The target is the DNA repair protein SWI5 homolog from Baetidae.

Target sequence: MSDSGRRLEELRSEEARLEAEERALRALVAEQTDERTNAILKKQHIDALHEYNEVKDAAQVVLGVLANHEQLTIKQMHLKYQLPTKGD

Starting nanobody, numbered sequentially along the chain: EVQLVESGGGLVQAGDSLRLSCTASGRTSGILTVAWFRQAPGKEREFVSVINPKYDITDYADSVRGRFSISADSAKNTVYLQMNSLKPEDTAVYYCAVPLPGGYYDTRAPEGYDHWGQGTQVTVSS

Computed backbone of the complex, before any changes:
Amino acid sequence: MSDSGRRLEELRSEEARLEAEERALRALVAEQTDERTNAILKKQHIDALHEYNEVKDAAQVVLGVLANHEQLTIKQMHLKYQLPTKGD
Amino acid sequence: EVQLVESGGGLVQAGDSLRLSCTASGRTSGILTVAWFRQAPGKEREFVSVINPKYDITDYADSVRGRFSISADSAKNTVYLQMNSLKPEDTAVYYCAVPLPGGYYDTRAPEGYDHWGQGTQVTVSS
Repeated sequence: MSDSGRRLEELRSEEARLEAEERALRALVAEQTDERTNAILKKQHIDALHEYNEVKDAAQVVLGVLANHEQLTIKQMHLKYQLPTKGD
Repeated sequence: EVQLVESGGGLVQAGDSLRLSCTASGRTSGILTVAWFRQAPGKEREFVSVINPKYDITDYADSVRGRFSISADSAKNTVYLQMNSLKPEDTAVYYCAVPLPGGYYDTRAPEGYDHWGQGTQVTVSS
């Protein structure tokens, strides 16, 4: 596995962990009625969402590096690495 | 909302160096993914380089690899493009751009970028 491929796998693993954390926090925020506890959970949720988006953005840069080295399009790379697509 | 301002362009001779700056202001909590593109007259915008400083990831177009270097100073919300061994073919307006957060996009295509600066002209004479 290339160095960039290992980087992508690590970022994708972190992305999955953060996606699960964001989903759990979103559910807790929706169910919590105590104002003080809800404010804490909302901040935690926002922070998790930001980190999730940052990891996704980093993974996209690494994917671009791999696509160039392998002479594949980004669409072909998404199929090859089983990545989600956004409208494309 | 984020605003990007490029600076550092100019007229130089082949073989010279220039350093471009891209400073972000507005809604920023630091510099995330930032890319440089360039556009020569009559041509489409062309990818030059990209950086994600939080994860220490960089990439370059093959035409500039080894000559250009991208870096970031997160304390100043600034990304730099050091351009060495400039050639007349490098003549273009250089733009910095940031993507829409959290999307899956082609980091080498201008369509993946939502916010653009106004550009800075680089002219390399032979």

Every structure and effect described here comes from computational prediction, not from measurement.

What's the verdict on Y55F/I57P/D106K, in the binder's CDR2 and CDR3 loops? The template, for now the starting nanobody, has no reliable placement on the target, so its contacts are unknown. The verdict is unfavourable, with weaker predicted binding. This design cannot be placed either, and no single substitution can be blamed.

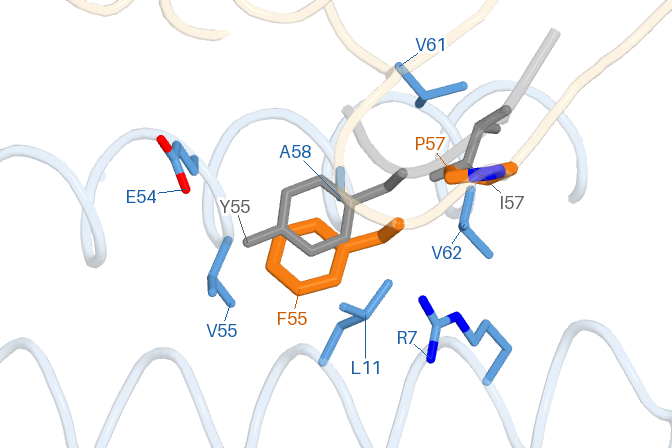
Y55F and I57P, with old side chains gray, new ones orange and target residues, including E54, A58 and V61, blue. Dashes in these pictures mark polar contacts in a single prediction; the text goes by what most predictions agree on, which may be fewer bonds.

True or false: L32R/T107I, which adds a charge to CDR1 and removes a hydroxyl from CDR3, makes a weaker binder? False; predicted binding barely shifts. The pose stays uncertain and the template is kept.

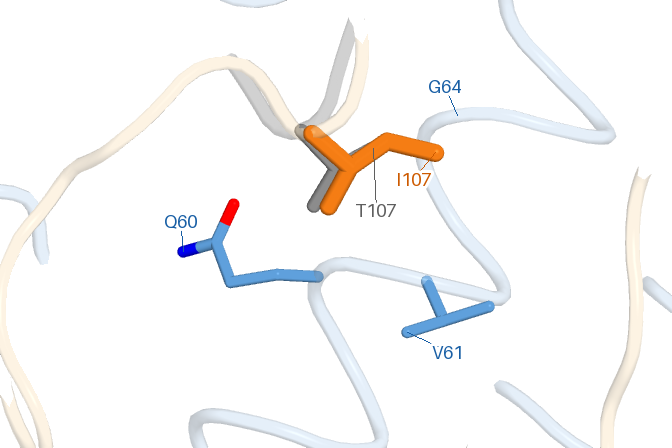
T107I with target Q60, V61 and G64.

Does D106L, trading a CDR3 carboxylate for a hydrophobic side chain, improve or spoil binding? It is predicted to spoil it. No trustworthy contacts explain why, but aspartate may suit this loop, since the D106K design also loses ground.

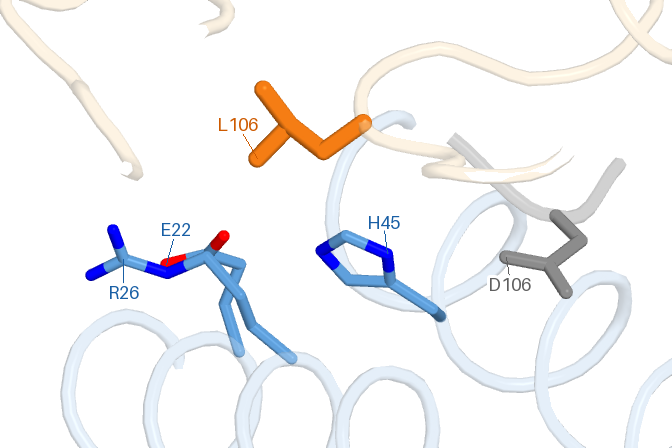
D106L, with the old binder laid onto the new pose, beside target E22, R26 and H45.

What's the verdict on T33A/G102W/Y105E, which trims a CDR1 threonine and brings bulk and an acid into CDR3? Unfavourable: modelled binding weakens. Losing a flexible glycine or an aromatic ring could matter, though there is no dependable pose to check.

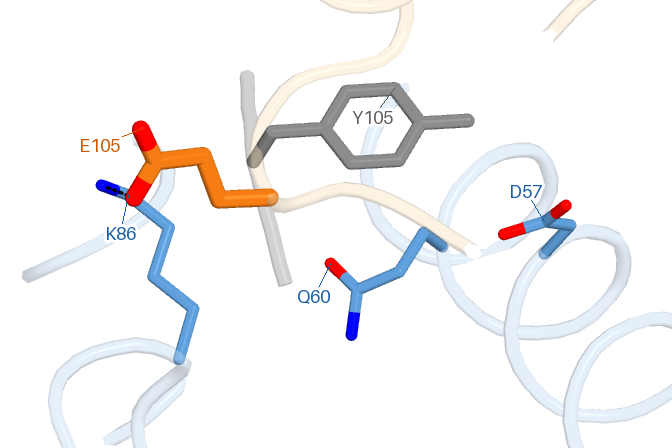
Y105E with target D57, Q60 and K86.

True or false: L100R/Y104H/Y105T, which makes CDR3 more polar, weakens the binder? False; computed binding is about the same. The nanobody still has no settled position, so this says little about what these residues could do in a formed interface.

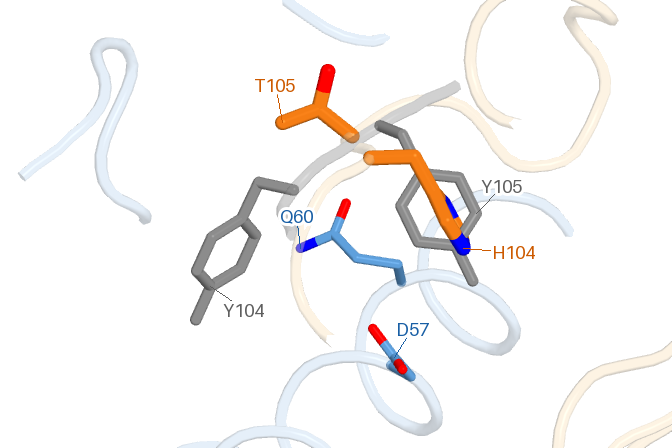
Y104H and Y105T, with the old binder laid onto the new pose, beside target D57 and Q60.

Does L32V, a shorter hydrophobic side chain in CDR1, help or harm? It seems to do neither in the prediction, and the placement remains unresolved.

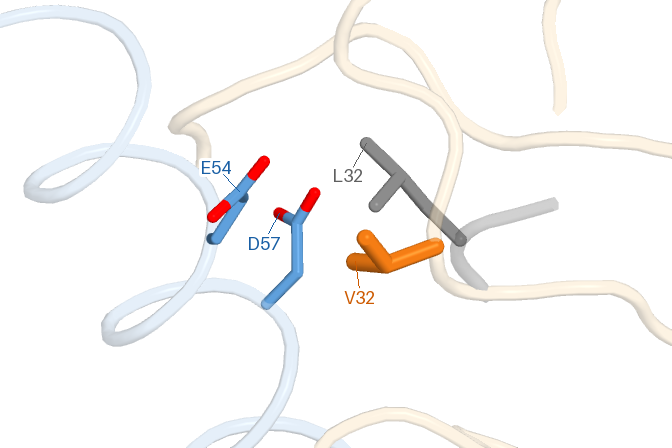
L32V with target E54 and D57.

How does I57Y/R108P fare, with an aromatic ring in CDR2 and a proline in CDR3? Unfavourably, with weaker expected binding. Extra bulk or a restricted backbone might be responsible, but no reliable contacts support either idea.

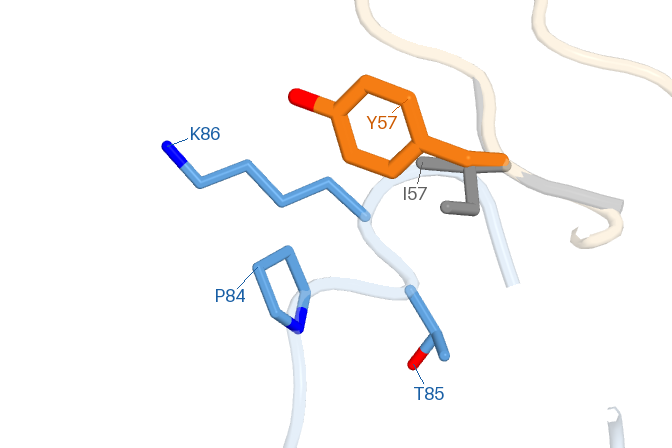
I57Y, with the old binder laid onto the new pose, beside target P84, T85 and K86.

True or false: Y55P/D106N, removing a CDR2 ring and a CDR3 charge, weakens binding? True, as predicted, and the pose is again uncertain. The loss fits a preference for aspartate at binder position 106, although the proline could equally be the cause.

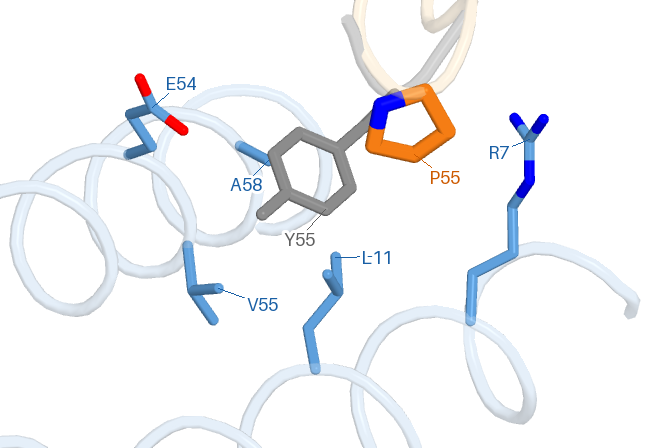
Y55P with target L11, E54, V55 and A58.

Does L32G/T107I, which strips away a CDR1 side chain and makes CDR3 more hydrophobic, improve or spoil binding? Neither, by the computation. Binder position 32 appears indifferent to size and charge, at least while the nanobody lacks a clear site.

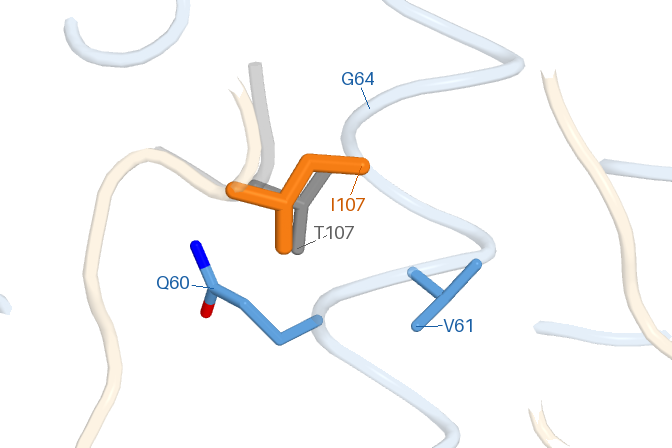
T107I with target Q60, V61 and G64.

What's the verdict on N52D, turning a CDR2 amide into an acid? Neutral: predicted binding is essentially unchanged. This design can be placed, with D52 resting on target A58 and hydrogen bonding to its backbone. That contact brings no clear gain, and the substitution is not kept.

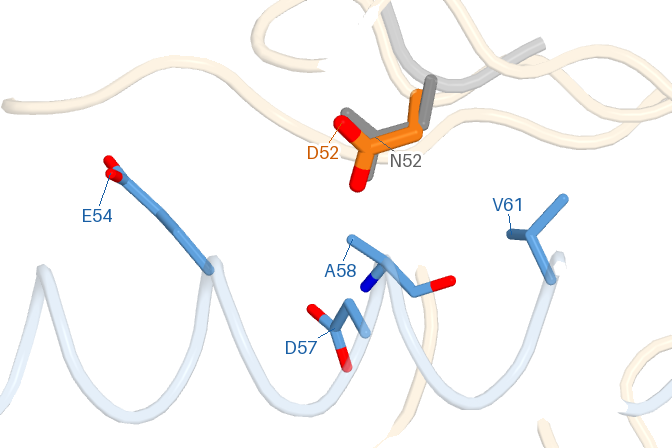
N52D with target E54, D57, A58 and V61.

True or false: V50W, a much larger side chain in CDR2, makes a weaker binder? True, it is modelled as weaker. Tryptophan may crowd a space that valine fits, though no credible pose confirms this.

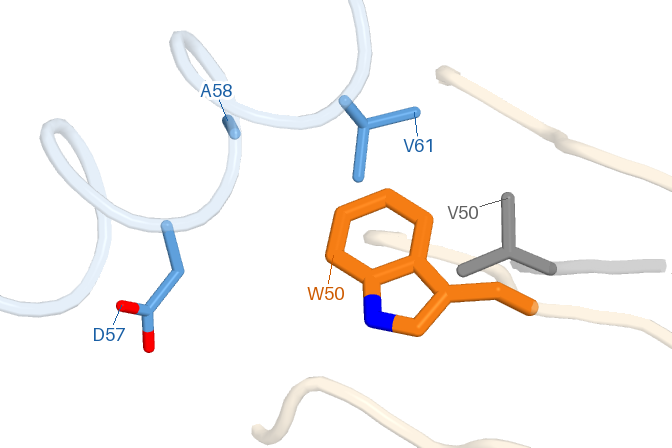
V50W with target D57, A58 and V61.

Does L100K/T107E, putting opposite charges into CDR3, help or harm? It harms predicted binding. Charged groups are costly to bury, but with the contacts unknown that is only a guess. The starting nanobody remains the template.

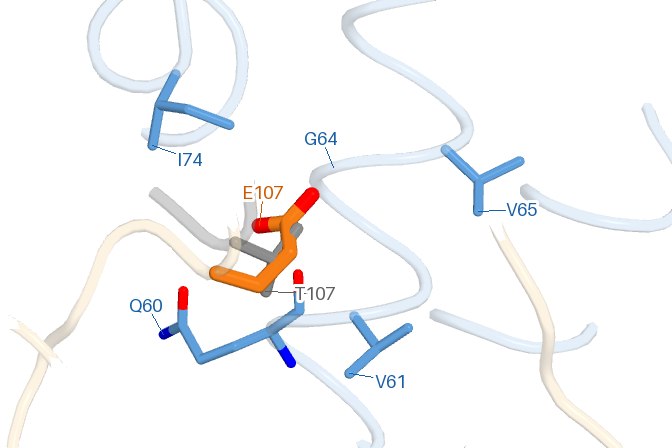
T107E with target Q60, V61, V65 and I74.

What's the verdict on N52Q/Y55F/Y104W, which lengthens an amide and removes a hydroxyl in CDR2 while enlarging a CDR3 ring? The old residues have no known contacts. The verdict is very favourable: predicted binding improves greatly, and this design becomes the template.

Binder Q52 now lies against target D57 and A58, and F55 against target E54, V55 and A58. Binder W104 hydrogen bonds to target E15 and nestles among K56, A59, Q60, L63, H78, L83 and P84. More hydrophobic rings plausibly suit these partly nonpolar helical surfaces. No substitution earns the credit alone, and Y55F also appears in an earlier losing design.

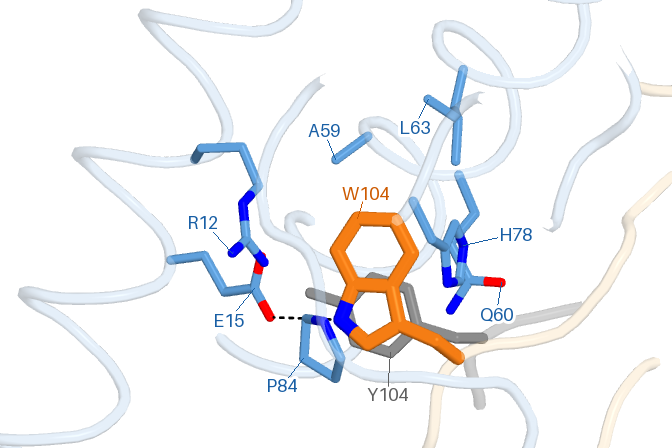
Y104W with target E15, Q60, L63, H78 and P84.

True or false: T33M/W104V weakens the new template? Binder T33 touches and hydrogen bonds to target D57, and W104 makes the broad contacts just described. False, it becomes a stronger predicted binder, and both substitutions are carried forward.

M33 loses the hydrogen bond but reaches target V61 as well as D57, while V104 makes only a backbone hydrogen bond to target Q60. Binder G103 loses its backbone bond to Q60, and binder Y105 gives up contacts with target D57 and Q60 to settle against I74, H78 and T85. Methionine's nonpolar reach, or a loop rearranged around the smaller valine, may outweigh the lost tryptophan contacts; the two effects cannot be separated.

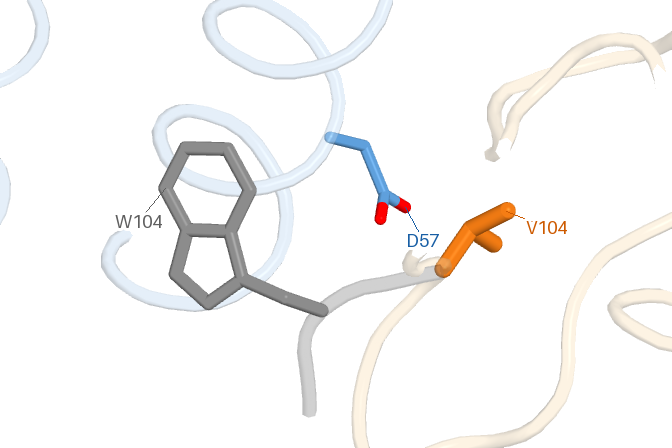
W104V, with the old binder laid onto the new pose, beside target D57.

Does I57L/P101A improve or spoil binding, given that I57 in CDR2 leans on target R7, V61 and V62, while P101 in CDR3 only grazes target N53? It spoils predicted binding badly, so the template stands.

L57 keeps V61 and V62 but exchanges R7 for A58, and A101 has no consistent target contact. Binder Q52 loses target D57, and the backbone bond of binder V104 moves from target Q60 to D57. These modest shifts hardly explain so large a loss. Proline may brace CDR3, or isoleucine's branching may fit the target valines better.

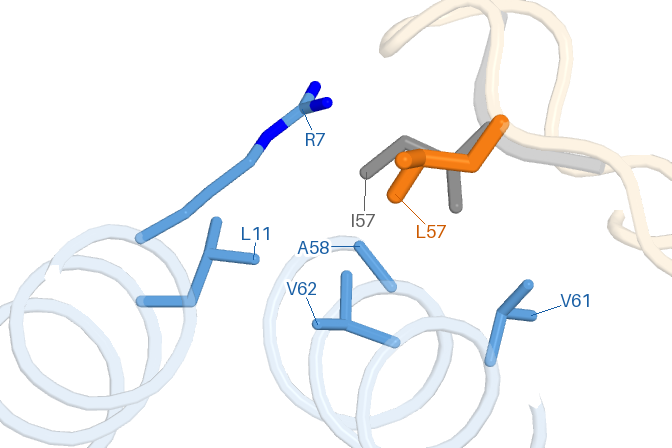
I57L with target R7, A58, V61 and V62.

What's the verdict on G103A, adding a methyl to a CDR3 glycine that just brushes target K56 and D57? Favourable: computed binding improves, and the substitution is kept. A103 only skims D57, and binder V104 loses its backbone bond to target Q60, so contacts do not account for the gain. Alanine may steady the loop by limiting its flexibility.

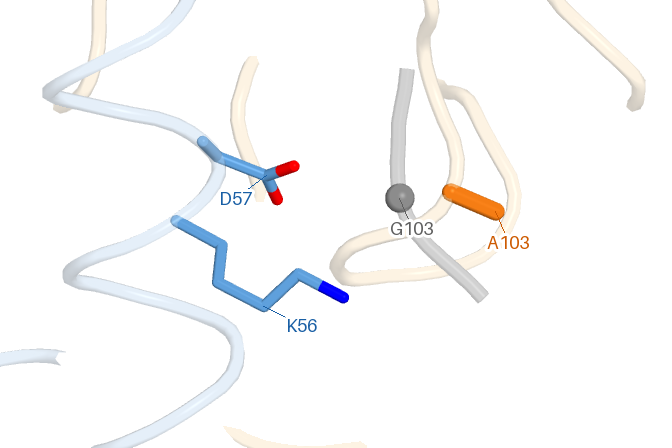
G103A with target K56 and D57.

The best design overall, predicted to bind far better than the start, carries T33M/N52Q/Y55F/G103A/Y104V: EVQLVESGGGLVQAGDSLRLSCTASGRTSGILMVAWFRQAPGKEREFVSVIQPKFDITDYADSVRGRFSISADSAKNTVYLQMNSLKPEDTAVYYCAVPLPGAVYDTRAPEGYDHWGQGTQVTVSS

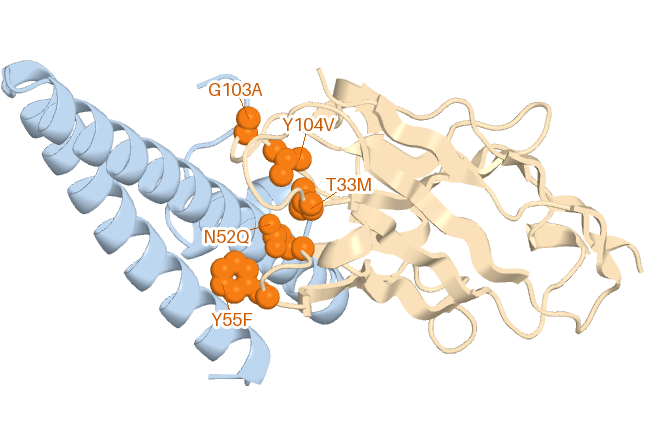
The whole final complex, with the target pale blue, the binder pale orange and side chains that differ from the start as orange spheres.

The predictions favour a binder that covers the target's helical stretch from N53 to N68, with hydrophobic side chains over its nonpolar centre. Binder M33, V50 and I57 gather on target V61, F55 covers target L11, E54, V55 and A58, and the neutral Q52 lies over target D57 and A58. Polar contacts flank this patch: binder K54 forms a salt bridge with target E54, and framework D62 hydrogen bonds to target N68.

In CDR3, they favour compact residues at 102 to 104 followed by an aromatic one. The G102 backbone hydrogen bonds to target K56 and D57, while Y105 reaches target I74, H78, T85 and K86. They argue against tryptophan at binder position 50, leucine in place of D106 (and perhaps any loss of that acid), and replacing I57 and P101 together.